# A minibinder on an ankyrin repeat surface

The starting design is a helical minibinder of 71 residues, which lays its second and third helices against an ankyrin repeat domain-containing protein from Paenibacillaceae.

Target sequence: MNWLEISKSKDVEQVRAAIGVLDINEQDNRGRTPLMLFLTNRMPTEAIRCLLGSRPDLEVEDKLGDTALKKAVKFKQIEAIQLLIEHGVKLDAPLEFRPVPGTQRDVIRT

Starting design: SLRELRRLAREFRRAIRKGNLEEAERILEEFRDVYLKNPSSKEFSIKMLAKMLMIYYAKKKPEKALEAANQ

Computed backbone of the complex, before any changes:
Amino acid sequence: MNWLEISKSKDVEQVRAAIGVLDINEQDNRGRTPLMLFLTNRMPTEAIRCLLGSRPDLEVEDKLGDTALKKAVKFKQIEAIQLLIEHGVKLDAPLEFRPVPGTQRDVIRT
Amino acid sequence: SLRELRRLAREFRRAIRKGNLEEAERILEEFRDVYLKNPSSKEFSIKMLAKMLMIYYAKKKPEKALEAANQ
């Protein structure tokens, strides 16, 4: 059982079974979190709500620089956008966050 | 209030036309805050916010694409 298989099943019970067992912030080889996989595979809104109840990191970026919010907007998933907004998602990438070790670029933005 | 959200959407479009992305971002955040305080008309208001986000991300995306192309 892994997040990719669950995201293709459209089975909310598998999501409930995976919470607490699988890493909710796990990233695949394309940097995608379970939340991003659920958006990409159009999981039912109840599955997304269930996942959000476990408080995943909403600000993770995949290798294209997309957050979960950017993906939800790109795919025009209005209910997912609404849920993300209501769970405190940031509307833009935080530029004041410290860079990854090994970069010298200070991120200075609003 | 829906009137306040419509006003913010107009100001957002004005900021976009002027190329003021910093103001556009601030208006997006204010829109979200007003939306969260006043849940009546959520479905209409969230569609407005989604459209504003699509416009905002499109404006930021060309800068990233240009930098990537130059490498």

All structures and binding effects described here are computed, and would take experiments to confirm.

The binder's Tyr35, Leu36, Ile46 and Leu49 gather on the target helix that carries Ile78, Ile81, Gln82, Ile85 and Glu86. Binder Leu53, Met54 and Tyr57 cover target Val73, while binder Arg32 spans target Ile85 and Leu91. Along the same target loop as Leu91, Asp92 meets the binder's Glu25, Tyr56 and Lys60. Each variant is built on the baseline, the best design so far, and compared with it.

## The Asp92 loop and the binder's periphery

It seems from the prediction that p.Asn20Asp and p.Glu25Leu, when placed in the starting design, are highly favorable to binding. Binder Glu25 holds a negative charge near target Asp92, whereas leucine packs against that residue. Position 20 makes no lasting contact in either form, so trading repulsion for packing is the likelier cause, though neither change is tested alone. Both enter the baseline.

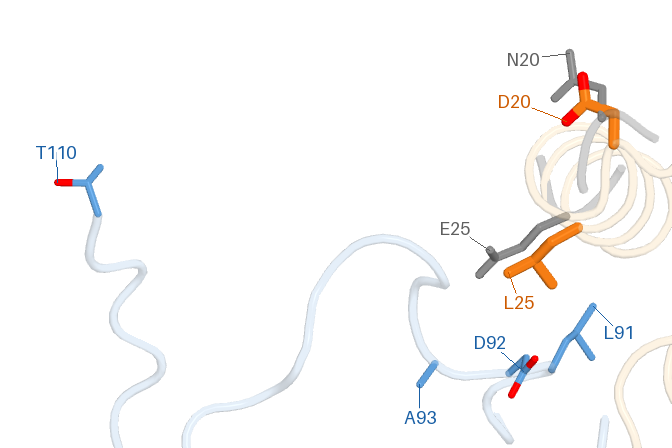
The p.Glu25Leu and p.Asn20Asp changes, with old side chains in gray, new ones in orange, and target Leu91, Asp92, Ala93 and Thr110 in blue. In every panel, a dashed line is a polar contact in that particular model; the discussion ignores those that don't recur across predictions.

With p.Leu5Phe, p.Leu25Lys and p.Glu43Arg, the modelled association with the target seems to hold. Binder Lys25 only grazes target Asp92 and Ala93, and positions 5 and 43 have no steady partner. A positive charge near the aspartate may offset the lost packing. The baseline stays as it is.

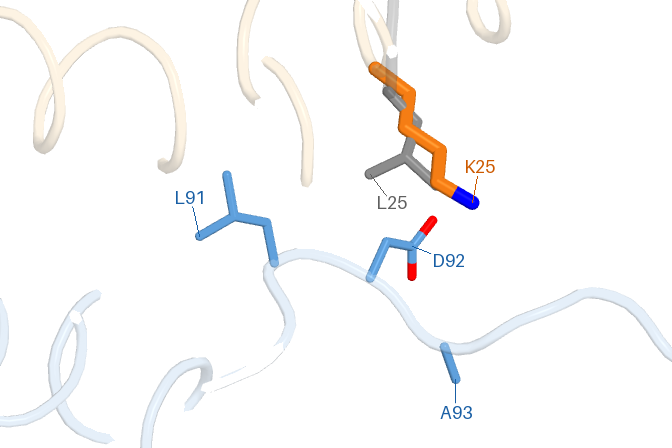
The p.Leu25Lys change beside target Leu91, Asp92 and Ala93.

According to the prediction, the variant with p.Glu23Arg, p.Phe44Arg and p.Pro62Arg binds the target better than the baseline. None of these positions touches the target steadily, before or after, so contacts do not explain the gain. All three arginines are carried forward.

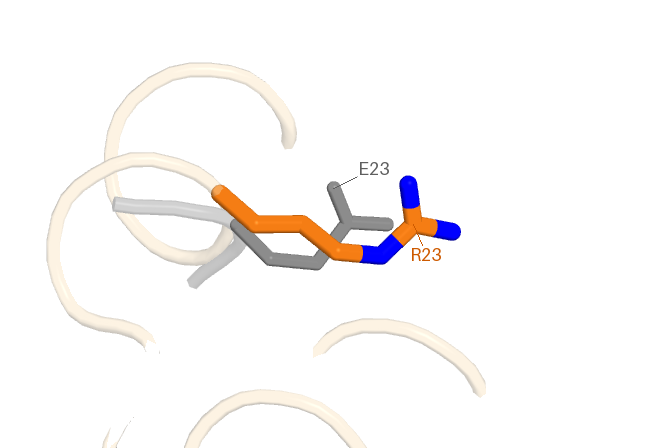
The p.Glu23Arg change, with no target residue near enough to draw.

## The face from Val73 to Leu91 and its rim

Combining p.Arg26Lys, p.Ile46Met and p.Tyr57Leu yields a binder predicted to grip the target far less firmly than the baseline. Binder Met46 leaves target Ile78 and Ile81 for Ile85, while binder Leu57 gives up target Val73 and the hydrogen bond to the Leu91 backbone. Binder Tyr35 also loses contacts, and position 26 has none to lose. Poorer fit at either 46 or 57 could be responsible.

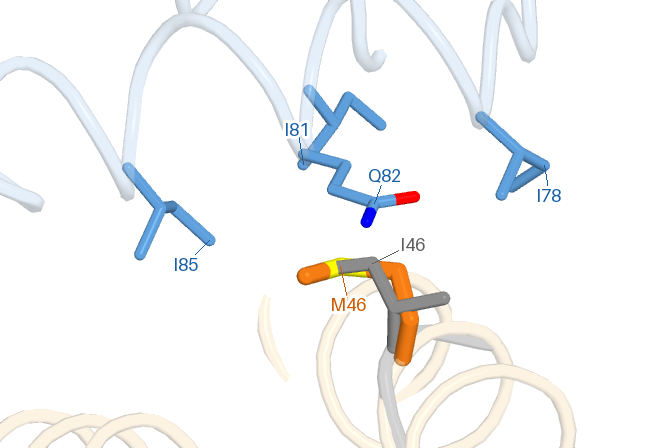
The p.Ile46Met change among target Ile78, Ile81, Gln82 and Ile85.

The affinity of the variant with p.Glu29Pro and p.Arg32Lys is estimated to be much lower than that of the baseline. Binder Lys32 keeps target Leu91 but no longer reaches Ile85, and the binder shifts. Position 29 still only brushes target Leu91, but proline, lacking a backbone amide hydrogen, may distort the second helix.

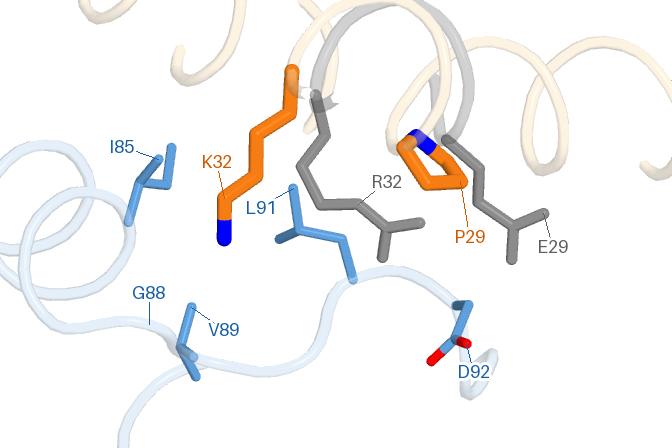
The p.Arg32Lys and p.Glu29Pro changes near target Ile85, Leu91 and Asp92, with the old binder overlaid on the new pose.

It seems that p.Glu29Arg and p.Lys60His, when placed in the baseline, are unfavorable to predicted binding. Binder Lys60 forms a salt bridge with target Asp92 and lies against Leu95, whereas the shorter, mostly neutral histidine merely skims Ala93. Binder Arg29 makes its own bridge to target Asp92, which apparently does not compensate.

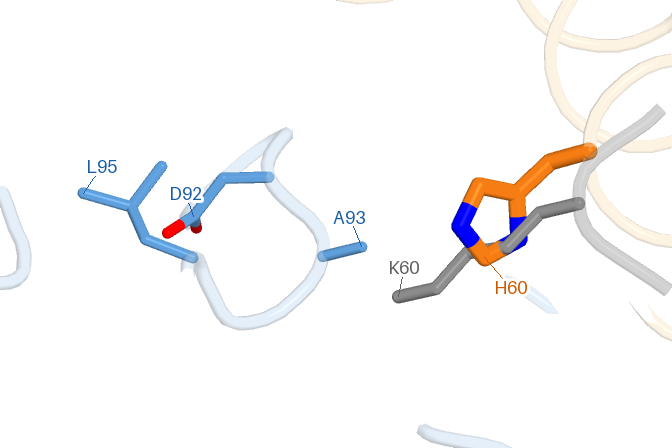
The p.Lys60His change beside target Asp92, Ala93 and Leu95.

With p.Ala50Gly and p.Met54Phe, the computed association seems to hold. Binder Phe54 retains target Val73 but loses Lys76, and position 50 remains in light contact. Binder Tyr35 switches its hydrogen bond from target Gln82 to Glu86. These details appear adaptable, and the baseline is kept.

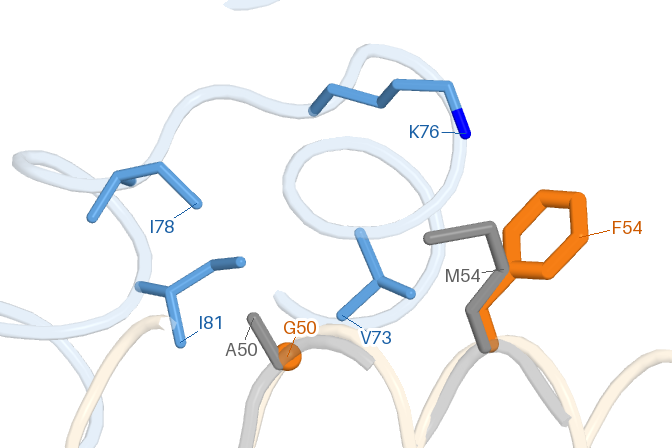
The p.Met54Phe and p.Ala50Gly changes with target Val73, Lys76, Ile78 and Ile81.

## Binder position 25 and the contacts at target Gln82

According to the prediction, the variant with p.Leu25Ile and p.Tyr35Asn binds worse than the baseline. Binder Ile25 rests on target Leu91 and Asp92, as the baseline's leucine does. The small Asn35, however, loses the tyrosine's hydrogen bond to target Gln82 and its packing on Ile85, and the binder moves. This points toward the missing tyrosine.

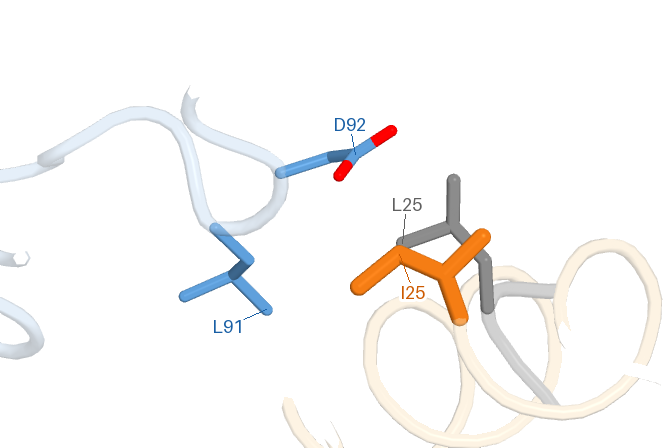
The p.Leu25Ile change at target Leu91 and Asp92, with the old binder overlaid on the new pose.

Pairing p.Leu25Tyr with p.Ile46Asn yields a binder expected to grip much less firmly than the baseline. Binder Tyr25 keeps the leucine's partners. In a shifted pose, binder Asn46 hydrogen-bonds to target Glu86 and the Gln82 backbone but abandons Ile78 and Ile81. The polar bonds seem a poor exchange for covering those hydrophobic side chains.

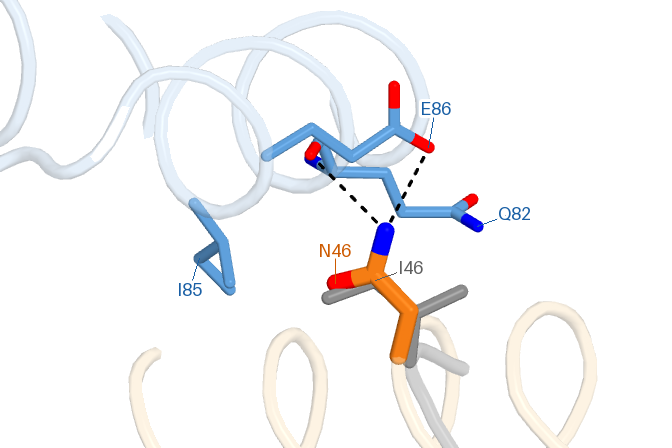
The p.Ile46Asn change at target Gln82, Ile85 and Glu86, with the old binder overlaid on the new pose.

The affinity of the variant with p.Leu21Gln and p.Leu25Asn is estimated to be far below the baseline's. Binder Asn25 stays against target Asp92 but loses Leu91, plausibly because a short amide offers little nonpolar surface. Binder position 21 has no steady target contact, though losing its leucine could affect the fold.

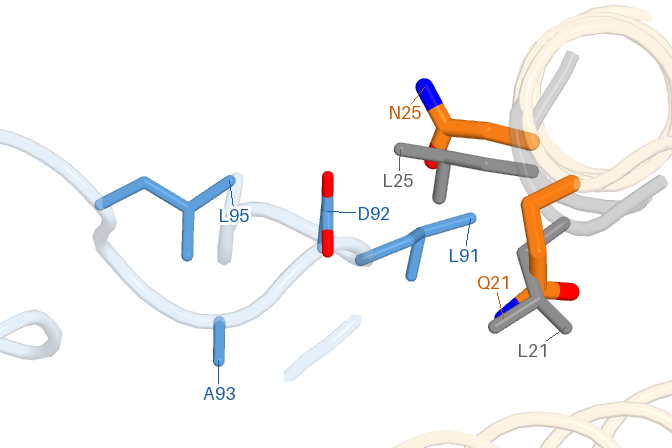
The p.Leu25Asn and p.Leu21Gln changes with target Leu91, Asp92, Ala93 and Leu95.

## The middle of the binder's third helix

It seems that p.Leu21Tyr and p.Leu53Gly, when placed in the baseline, are very unfavorable to predicted binding. The variant cannot be placed reliably on the target, so its contacts are unknown. In the baseline, binder Leu53 spans target Val73 and Leu91; glycine removes that side chain and may also loosen the helix.

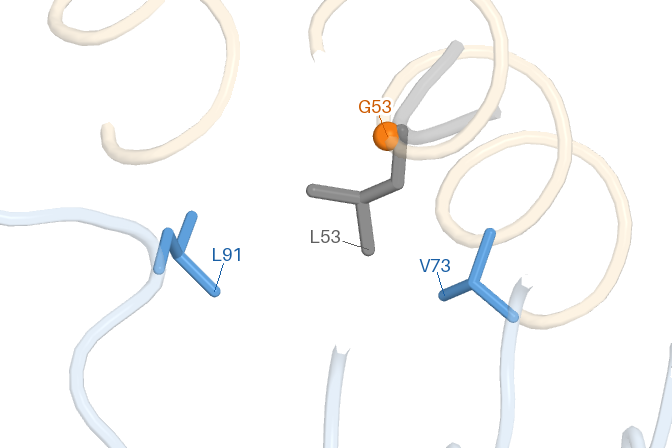
The p.Leu53Gly change at target Val73 and Leu91, with the variant overlaid on the earlier pose.

With p.Leu36Glu, p.Ile46Thr and p.Leu49Gln, the modelled association seems to deteriorate sharply, and again no dependable arrangement emerges. The original side chains together cover target Ile78, Ile81 and Ile85, which polar replacements would probably shield poorly. Binder Glu36 might also repel target Glu86.

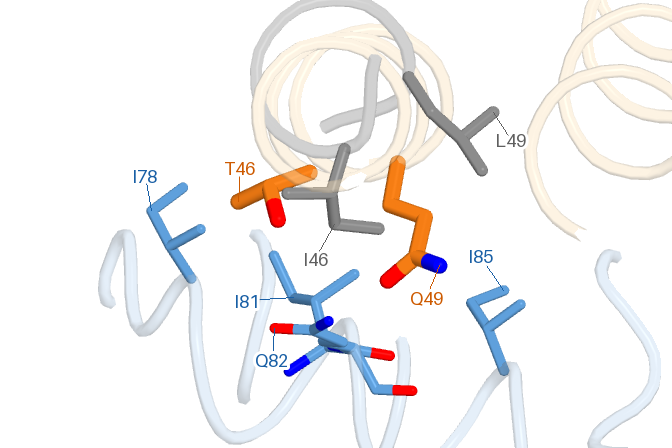
The p.Ile46Thr and p.Leu49Gln changes at target Ile78, Ile81, Gln82 and Ile85, with the variant overlaid on the earlier pose.

According to the prediction, the variant with p.Leu49Phe and p.Leu53Val binds far worse than the baseline. Binder Phe49 reaches target Leu91 as well as Ile85, but the shorter Val53 only grazes target Val73 and Leu91. Binder Tyr35 and Leu36 both come off target Ile85. Since both replacements are hydrophobic, shape appears to matter as well as polarity.

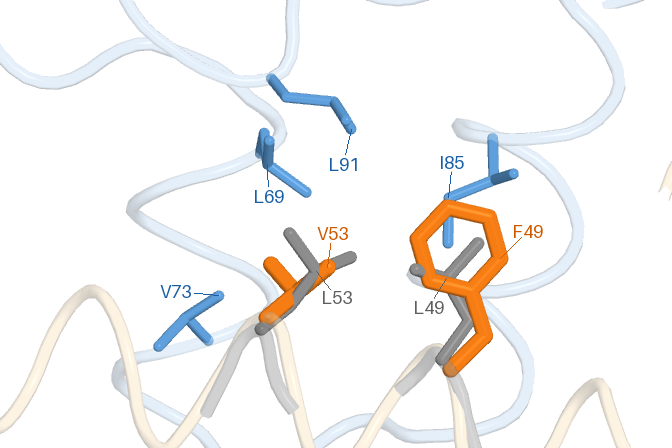
The p.Leu53Val and p.Leu49Phe changes at target Leu69, Val73, Ile85 and Leu91, with the old binder overlaid on the new pose.

Introducing p.Met54Arg and p.Tyr57Ile yields a binder predicted to grip less firmly than the baseline. Both positions keep their packing partners, although the pose shifts. Binder Ile57 lacks the hydroxyl that bonds to the backbone of target Leu91, and binder Arg54 brings a positive charge toward target Lys76. Either could contribute.

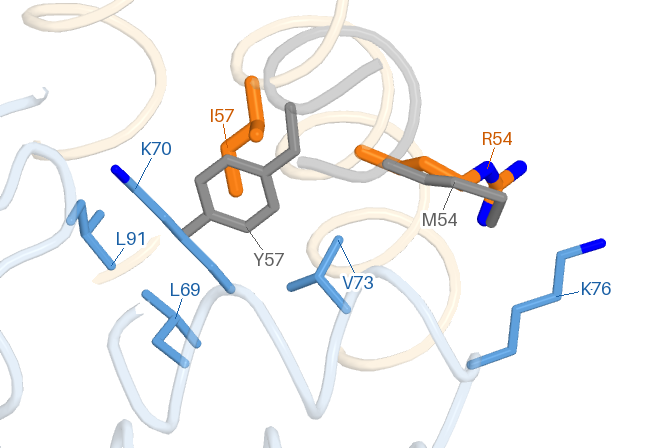
The p.Tyr57Ile and p.Met54Arg changes with target Lys70, Val73, Lys76 and Leu91.

The affinity of the variant with p.Ala50Ile and p.Tyr56Val is estimated to be much lower than the baseline's. Binder Val56 loses the tyrosine's hydrogen bond and packing with target Asp92. Binder Ile50 gains packing on target Ile78, Ile81 and Gln82, yet the binder shifts and its Tyr35 and Leu36 leave target Ile85. The added bulk may act as a wedge.

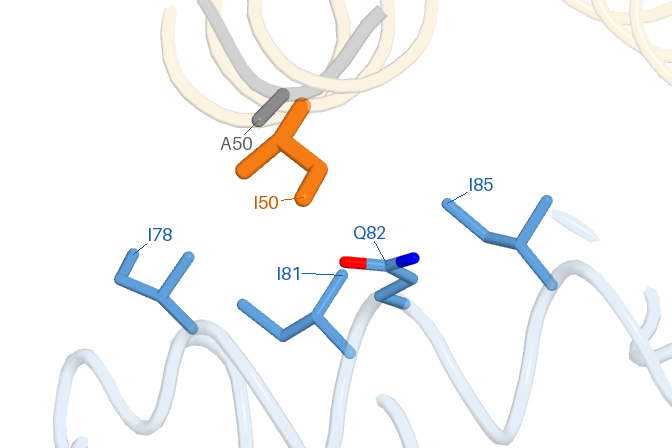
The p.Ala50Ile change at target Ile78, Ile81, Gln82 and Ile85, with the old binder overlaid on the new pose.

## Along the binder from Ile46 to Lys60

It seems that p.Lys47Ile, p.Ala50Ile and p.Lys60Arg, when placed in the baseline, are unfavorable to computed binding. Binder Arg60 preserves the bridge to target Asp92 and the contact with Leu95. Binder position 47 loses a faint contact with target Ile78, while binder Ile50 presses on target Ile78 and Ile81. Crowding is possible, but the contacts give no clear explanation.

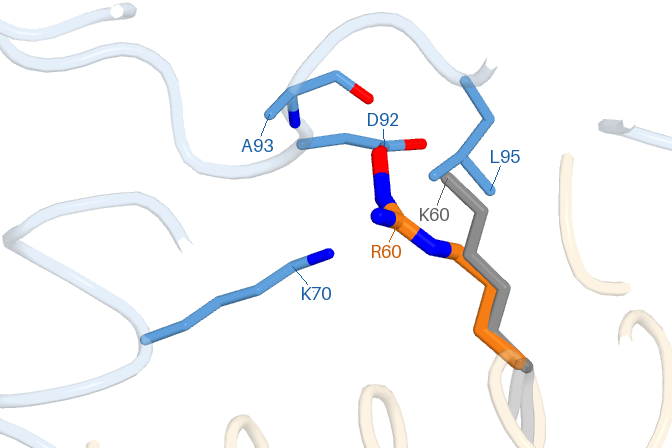
The p.Lys60Arg change near target Lys70, Asp92 and Leu95, with the old binder overlaid on the new pose.

With p.Glu22Val, p.Glu29Tyr and p.Ile46His, the predicted association seems to deteriorate. Binder Val22 brushes target Leu95, and binder Tyr29 packs against target Leu91 and bonds to its backbone. In the altered pose, however, binder His46 retains only target Gln82. Losing the isoleucine's fit probably outweighs the additions.

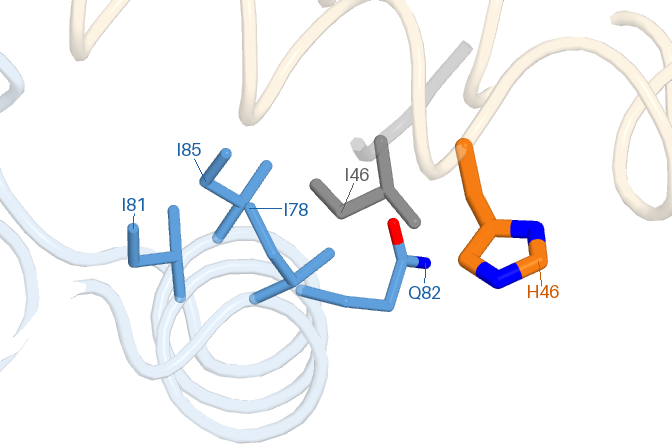
The p.Ile46His change among target Ile78, Ile81, Gln82 and Ile85.

According to the prediction, the variant with p.Leu25Asp, p.Leu53Val and p.Tyr57Phe binds much worse than the baseline. Each change erodes a contact with target Leu91: binder Asp25 and Val53 scarcely reach it, and Phe57 cannot make the backbone hydrogen bond. Asp25 also returns a negative charge to this loop's vicinity. The binder shifts, and the shares of the loss cannot be separated.

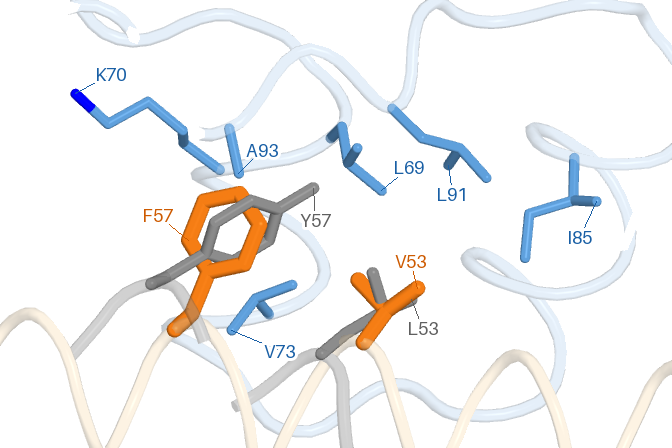
The p.Tyr57Phe and p.Leu53Val changes with target Leu69, Lys70, Val73, Ile85 and Leu91.

Combining p.Ile46Gln and p.Lys60Arg yields a binder expected to grip far less firmly than the baseline. Binder Gln46 loses target Ile78 and Ile81 as the pose moves. Binder Arg60 still pairs with target Asp92 but approaches the like-charged Lys70. The result fits a preference for isoleucine at 46, though the arginine may add to the cost.

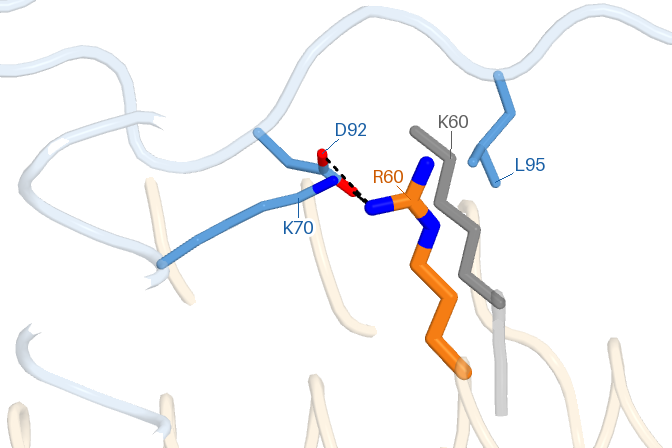
The p.Lys60Arg change beside target Lys70, Asp92 and Leu95.

## The whole interface

The best design overall carries p.Asn20Asp, p.Glu23Arg, p.Glu25Leu, p.Phe44Arg and p.Pro62Arg. It is predicted to bind far better than the starting design, and its interface is modelled with confidence.

Final design: SLRELRRLAREFRRAIRKGDLERALRILEEFRDVYLKNPSSKERSIKMLAKMLMIYYAKKKREKALEAANQ

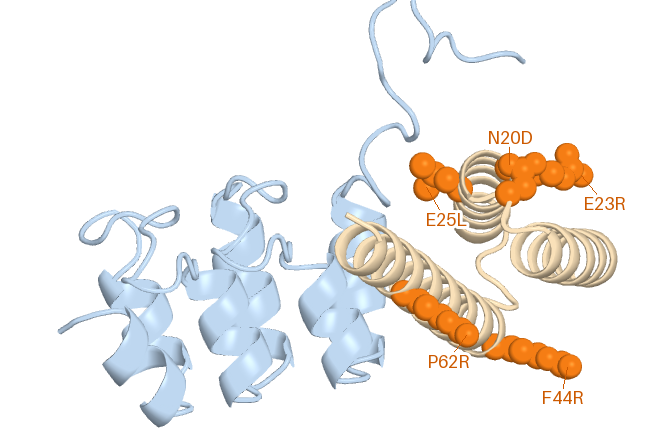
The final complex, with the target in pale blue, the binder in pale orange, and side chains that differ from the start as orange spheres.

The predictions favor a closely fitted hydrophobic center, although every variant combines changes, so individual preferences are inferred. Binder Ile46 covers target Ile78 and Ile81, binder Leu36 and Leu49 cover target Ile85, and binder Leu53 spans target Val73 and Leu91. Every variant replacing Ile46 or Leu53 is predicted to bind worse. Binder position 50 appears best kept small, while 54 tolerates methionine or phenylalanine.

Around this center, they favor side chains that combine packing with polar groups: binder Tyr35 at target Gln82, Tyr56 at target Asp92, Tyr57 at the target's Leu91 backbone, and the long Arg32 across target Ile85 and Leu91. Binder Lys42 and Lys60 supply salt bridges to target Glu86 and Asp92, respectively. At binder position 25, leucine is favored and lysine tolerated. The predictions argue against acidic or short polar residues there, against polar or undersized residues in the center, against proline within the second helix, and against giving up the interface tyrosines.